Interviewer: What chemical problem does this site pose?

Designer: A nanobody has to fit a patch of strands and loops on a CsgH-like domain-containing protein from Methylorubrum, where charges, small polar groups and hydrophobic side chains lie close together. Polar groups buried there need partners to replace the water they lose. Every structure and outcome here is a model's prediction, not a measurement.

Interviewer: Here is the target: MTGDLPPPPIVCLLSEHREGSLLQIEAEIRSTSVKSGTYRLLVRKQGSSGSTQISQQSNFSIASNSTVRLDGLRISLEPDGRYRAQLSVRIGAIEYTCEREGPDVSTPL

And the starting nanobody: EVKLVESGGGLVQPGGSLRLSCAASGSSIIFNVMGWYRQTPGKQRDLVADINIDGRTYYGDSVKGRFTISRDNTKNTVYLQMNSLKPEDTAVYYCYGLDRSSGEYWGQGTQVTVSS

Modelled complex:
Amino acid sequence: MTGDLPPPPIVCLLSEHREGSLLQIEAEIRSTSVKSGTYRLLVRKQGSSGSTQISQQSNFSIASNSTVRLDGLRISLEPDGRYRAQLSVRIGAIEYTCEREGPDVSTPL
Amino acid sequence: EVKLVESGGGLVQPGGSLRLSCAASGSSIIFNVMGWYRQTPGKQRDLVADINIDGRTYYGDSVKGRFTISRDNTKNTVYLQMNSLKPEDTAVYYCYGLDRSSGEYWGQGTQVTVSS
């Protein structure tokens, strides 16, 4: 007899959204139970002029069976630039990580 | 201290024109991106237009063909020419700048009212 897998306690998501000449890196956390902790969003950018790194971190709290949208980062990229984003979520001693690379489109920004 | 200072807002009749200006003061920062956002009460700020340091531009769908953004890097100034104004363009318009090293800057806002 096989049973259903339990739902994950925390799901983190990273997405990108273009707004004019800027790229918004957005972060969400979903949870089945009440949680609070800290997060860090780290974005590394690379292009013909080199690389830079931007981060932010803060606290969060989330109600049961809810999604919270975290503060994201807005970046500018060179036309041939690329980024890698990492979201680290810490709840007590446990750390959850999401990563994303971009931009999604094949043409530069 | 770097400040973004808007000017050119006001009251205008439908079909009229206004030109907004925004100058950076307090340093010789040249922003990677400058632009304009607008906000009506109870809503989030919406991007109207922005312009990169290399001259590439973006316009929101509702203003394409009616608004023109430009910048003068020697004066560290961005302009928004607003033509064929509609009542829907009524909002507080905010100047925006993104500096590669020091981050985001916002102006205090200027009211644009389009009403007969």

Numbering is sequential along each chain, with no antibody scheme. In the binder's CDR3, R100 hydrogen-bonds to target S49. Is R100->Q predicted to bind more strongly or more weakly?

Designer: Far more strongly, so it becomes the best design so far. Glutamine hydrogen-bonds to target K45 and S76 and the backbone of R74 and S76, and rests against K45, I54 and I75. A neutral amide probably suits this positive neighborhood better than arginine.

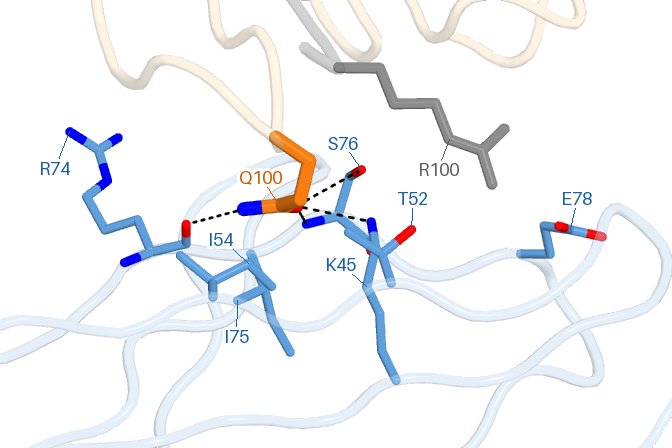
R100->Q near target K45, I54, R74, I75 and S76, with the old side chain gray, the new one orange and target residues blue. In every panel, a dashed line is a polar contact in that particular model; the description keeps to bonds found in a majority of the models.

Interviewer: E104, also in CDR3, forms a salt bridge with target R74. How would E104->G change the interaction?

Designer: It is predicted to weaken it greatly. Glycine makes no lasting contact, though binder L98 now touches target L22. Losing the charge pair is the likely cost, so E104 stays.

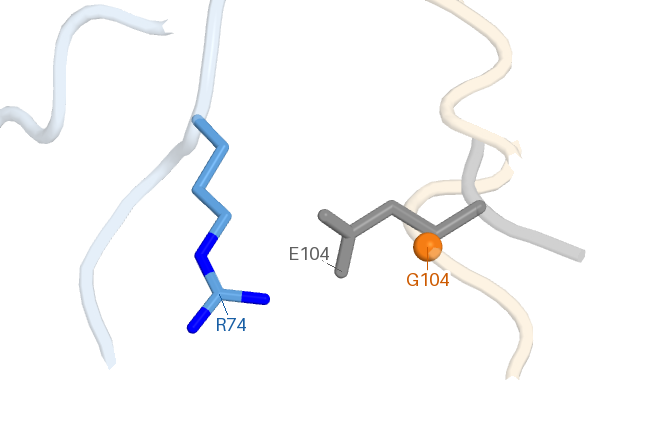
E104->G beside target R74.

Interviewer: D54 in CDR2 has no stable contact with the target. Is D54->Y a gain, a loss or neutral?

Designer: A large predicted loss. The variant has no reliable placement on the target, and the original contacts don't explain why.

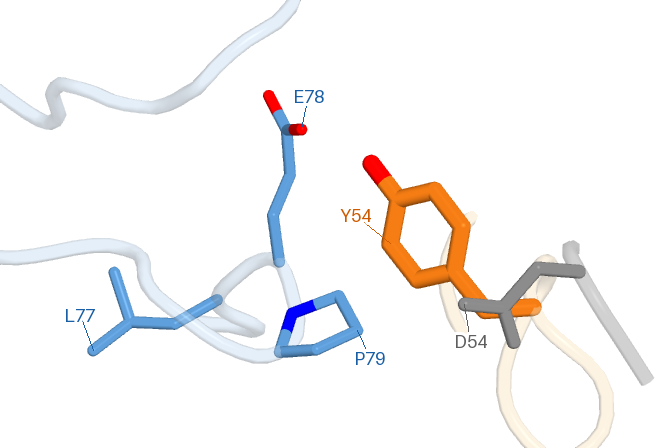
D54->Y near target L77, E78 and P79.

Interviewer: D50 in CDR2 lies against target S21, hydrogen-bonding to its side chain and backbone. Does D50->S improve binding?

Designer: No, predicted binding is far worse, and the binding position becomes uncertain. Serine may be too short to reproduce the carboxylate's bonds.

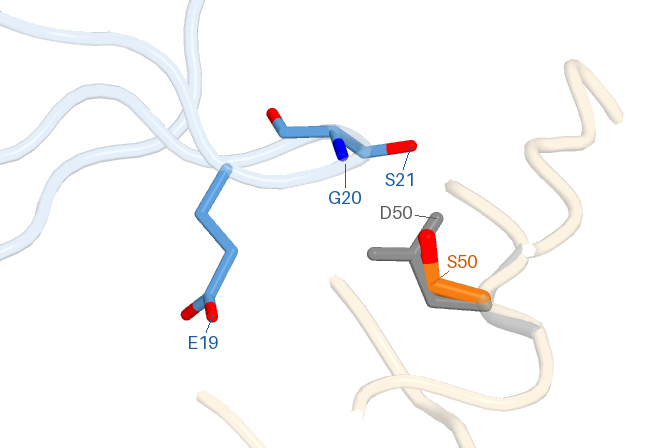
D50->S, overlaid on the earlier design's pose, near target E19, G20 and S21.

Interviewer: Nearby N52 also hydrogen-bonds to target S21. Does N52->K make a better or a worse binder?

Designer: A worse one, by prediction. Lysine leans on S21 and bonds to the backbone of target L77, but the S21 hydrogen bond goes, as does the one from binder Q100 to target S76. The longer side chain seems a poor trade.

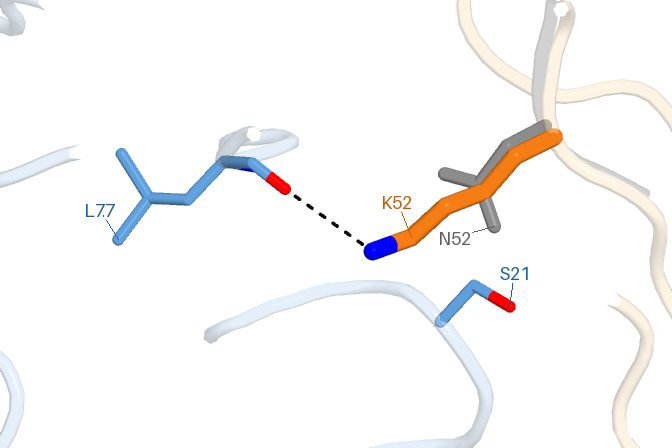
N52->K with target S21 and L77.

Interviewer: Q100 holds polar and packing contacts across target K45, I54 and R74 through S76. Is Q100->W stronger or weaker than the best design so far?

Designer: Much weaker in the model, with no dependable arrangement of the complex. The bulky ring probably cannot match glutamine's fit or hydrogen bonding.

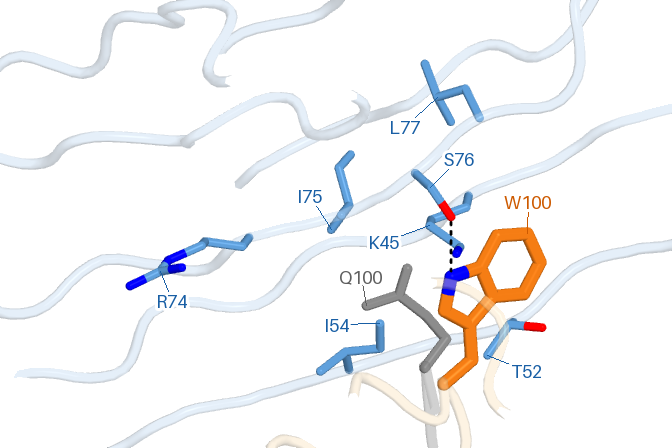
Q100->W among target K45, I54, R74, I75 and S76.

Interviewer: How would D50->E affect the interaction, given aspartate's bonds to target S21?

Designer: The prediction is a sharp weakening, without a trustworthy binding position. The charge is unchanged, so the extra methylene presumably misplaces the carboxylate.

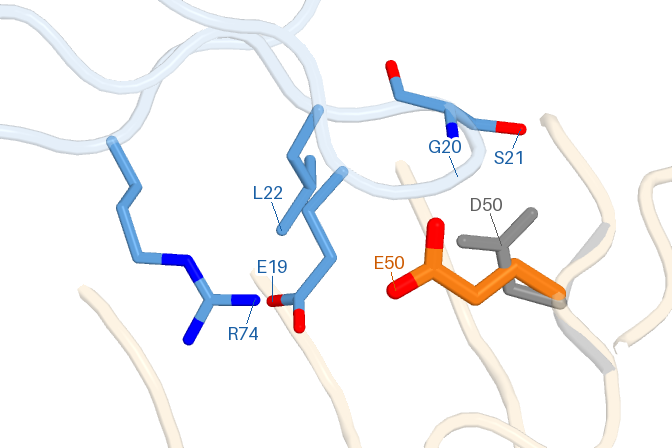
D50->E, overlaid on the earlier design's pose, near target E19, G20, S21 and L22.

Interviewer: G103 in CDR3 makes no persistent target contact. Is G103->N a gain, a loss or neutral?

Designer: A predicted gain, and it joins Q100 in the best design so far. Asparagine makes no persistent contact either, but other contacts shift. Binder N32 bonds to target S76, and binder S102 meets target I54 and bonds to the R74 backbone, while Q100 lets go of target K45 and I54. Replacing flexible glycine may favor a different loop shape.

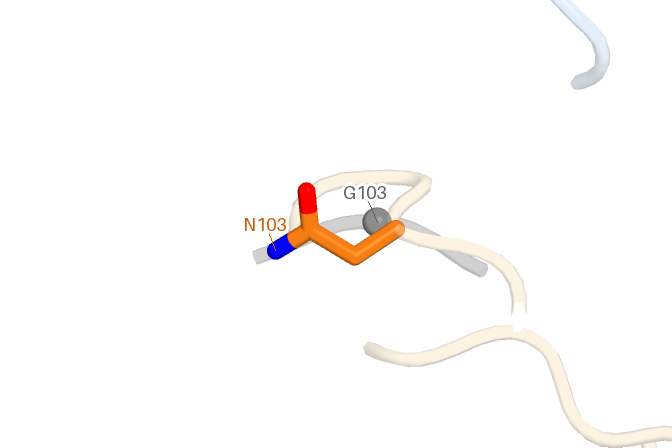
G103->N, with no target residue close enough to draw.

Interviewer: So S102 now touches target I54 and bonds to the R74 backbone. Does S102->D raise binding?

Designer: No, it is expected to bind worse. Aspartate forms a salt bridge with target K45, touches I75 and bonds to S76, and binder Y37 and L98 gain packing. However, serine's contacts vanish, along with a bond from binder R56 to the target L77 backbone. The new contacts may not repay those losses and the cost of stripping water from a charge.

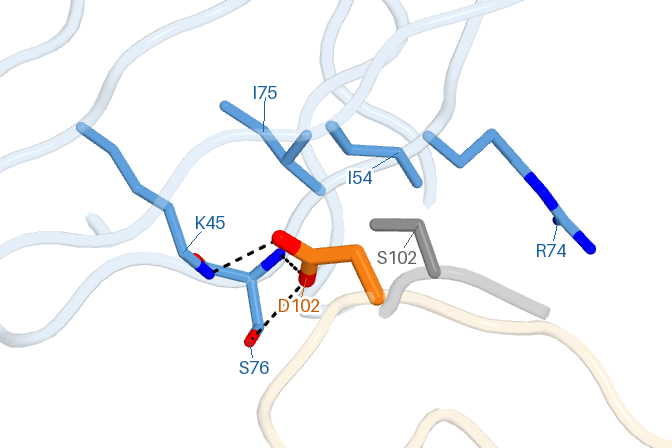
S102->D near target K45, I54, R74, I75 and S76.

Interviewer: Starting from that same serine, is S102->Y a better or a worse binder?

Designer: Far worse, the model says. Tyrosine bonds to target K45 and lies against K45, I54 and I75. The bond to the R74 backbone is again missing, and binder N32 and R56 lose theirs to target S76 and L77. A small hydroxyl side chain seems to let the surrounding interface settle best.

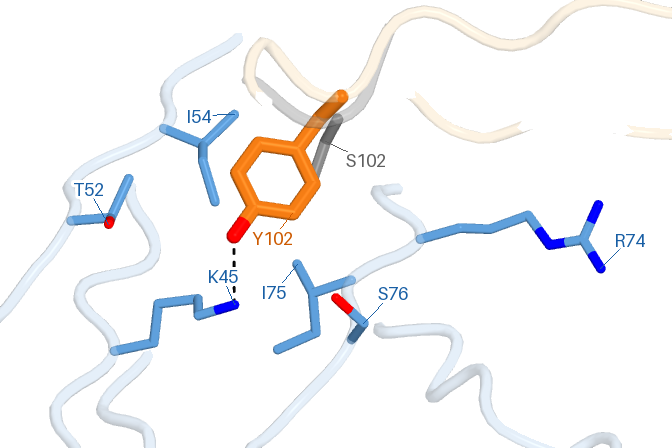
S102->Y near target K45, I54, R74, I75 and S76.

Interviewer: Y58 in CDR2 rests on target G20. Is Y58->K stronger or weaker?

Designer: Predicted to be far weaker, with no clear placement on the target. Glycine leaves backbone exposed, which a flat ring probably covers better than a flexible, charged chain.

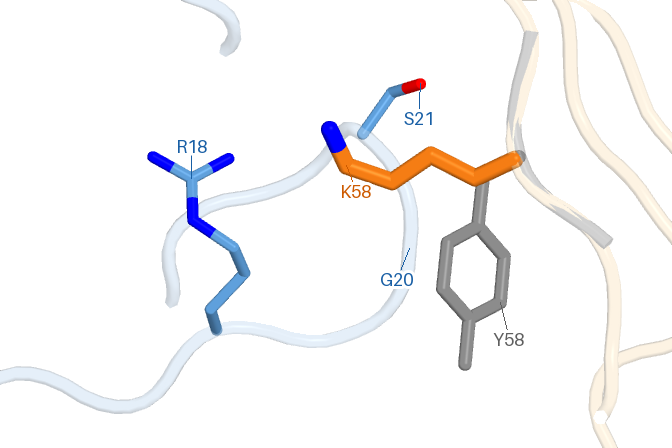
Y58->K, overlaid on the earlier design's pose, near target R18, G20 and S21.

Interviewer: Y96, at the base of CDR3, sits against target L22. How would Y96->H change the interaction?

Designer: It likely wouldn't change predicted binding, so tyrosine stays. Histidine exchanges the L22 contact for a hydrogen bond to target R74. Binder L98 picks up target S76, while binder Y37 loses its bond to target E19. These changes appear to cancel.

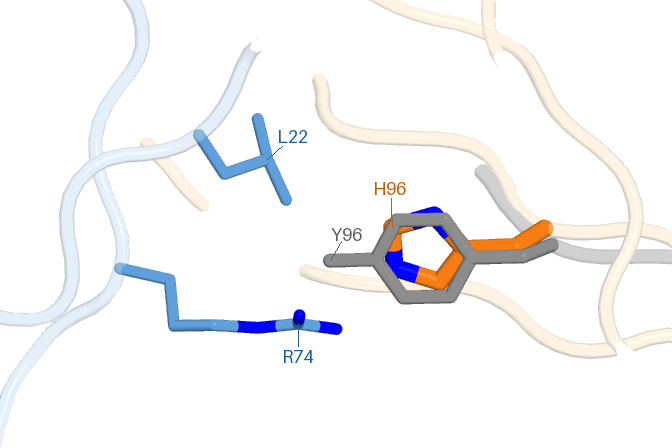
Y96->H with target L22 and R74.

Interviewer: R56 in CDR2 bonds to the target L77 backbone and lies along P79. Is R56->W a gain, a loss or neutral?

Designer: A large computed loss. Tryptophan still touches P79, but the L77 bond disappears, as does the bond from binder N52 to target S21. Packing alone seems insufficient.

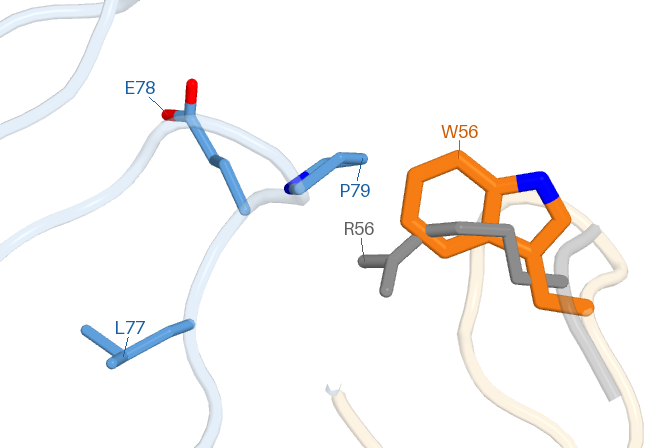
R56->W near target L77, E78 and P79.

Interviewer: Does R56->M, replacing that same arginine, improve binding?

Designer: No, predicted binding falls steeply. Methionine holds no lasting contact, and binder N52 and S102 lose their bonds to target S21 and R74. Both replacements suggest that arginine's ability to reach the backbone with a hydrogen-bond donor matters.

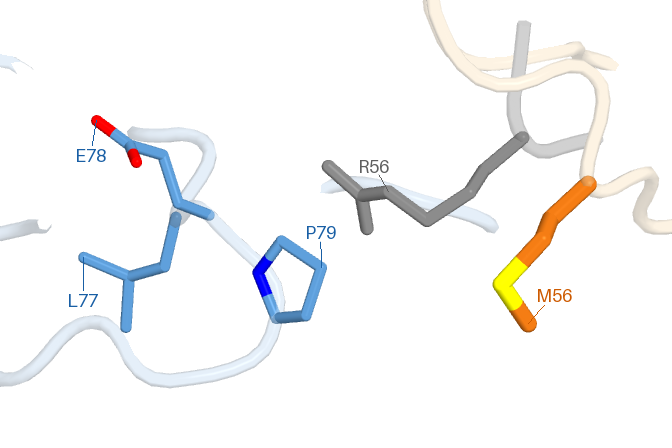
R56->M near target L77, E78 and P79.

Interviewer: D50 currently contacts target G20 and bonds to S21. Is D50->H a better or a worse binder?

Designer: A far worse one in the prediction, and the complex is left unresolved. Together with serine and glutamate, this suggests the position needs both aspartate's length and its carboxylate.

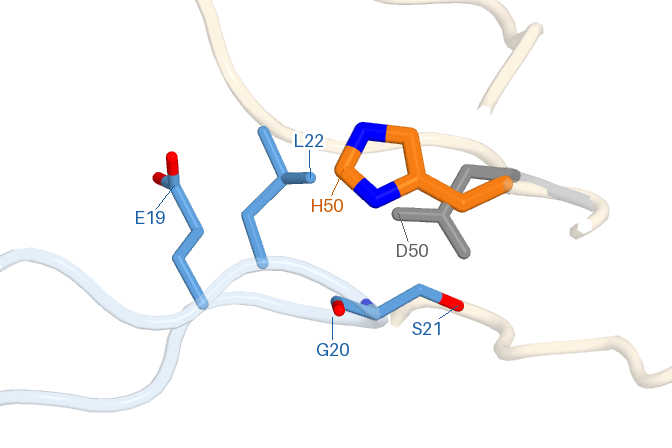
D50->H, overlaid on the earlier design's pose, near target E19, G20, S21 and L22.

Interviewer: D54 now just grazes target P79. Is D54->V stronger or weaker?

Designer: Much weaker, as modelled. Valine makes no stable contact, binder N52 loses target S21, and binder R56 loses target L77 and P79. Since tyrosine also fares badly, aspartate may support the shape of CDR2 and position its neighbors.

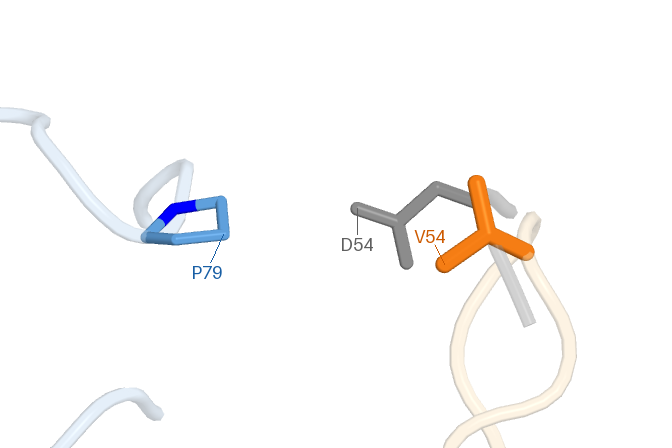
D54->V near target P79.

Interviewer: N32 in CDR1 hydrogen-bonds to target S76. How would N32->L change the interaction?

Designer: It is expected to weaken it. Leucine cannot make that bond and finds no lasting substitute. Some contacts appear elsewhere, but binder V33 loses its packing on target S21, and binder N52 and R56 lose their bonds to target S21 and L77. The amide probably helps keep these loops aligned.

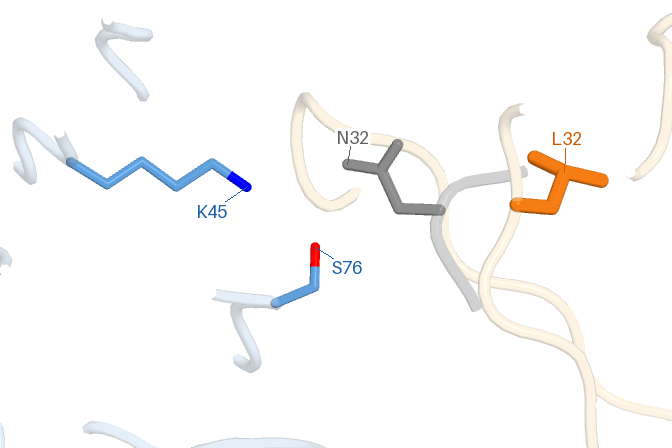
N32->L near target K45 and S76.

Interviewer: Which design is best overall?

Designer: R100->Q + G103->N, which is predicted to bind far better than the start, with moderate confidence in the interface.

Its sequence is: EVKLVESGGGLVQPGGSLRLSCAASGSSIIFNVMGWYRQTPGKQRDLVADINIDGRTYYGDSVKGRFTISRDNTKNTVYLQMNSLKPEDTAVYYCYGLDQSSNEYWGQGTQVTVSS

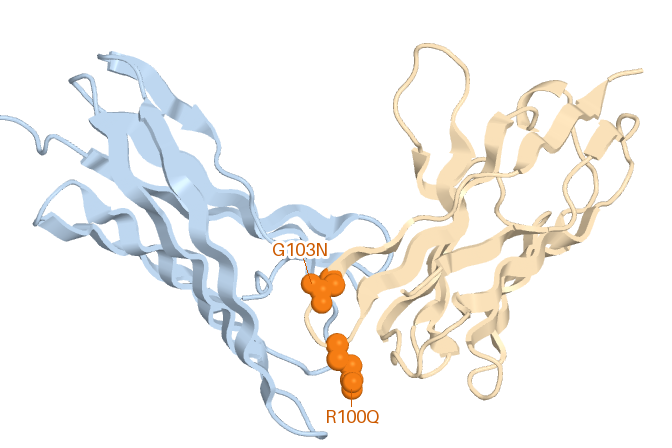
The final complex, with the target pale blue, the binder pale orange and the side chains that differ from the start as orange spheres.

Interviewer: What does this target want from a binder?

Designer: The predictions favor precisely placed polar groups. Binder D50 and N52 hold target S21, with the Y58 ring over target G20. Binder R56 reaches the target L77 backbone, N32 supplies an amide for target S76, and acidic E104 and small S102 engage target R74. Binder V33, Y37, L47 and L98 also line the interface, though their preferences are untested, and position 96 accepts tyrosine or histidine.

The model also prefers aspartate at binder position 54, glutamine at 100 and asparagine at 103, although none holds a steady target contact in the final design, so their roles may be indirect. It disfavors changing D50, removing the charge at 104, placing bulky rings at 100 or 102, and swapping N32, D54 or R56 for hydrophobic residues. A new contact, even a salt bridge, can lower predicted binding when existing hydrogen bonds are lost with it.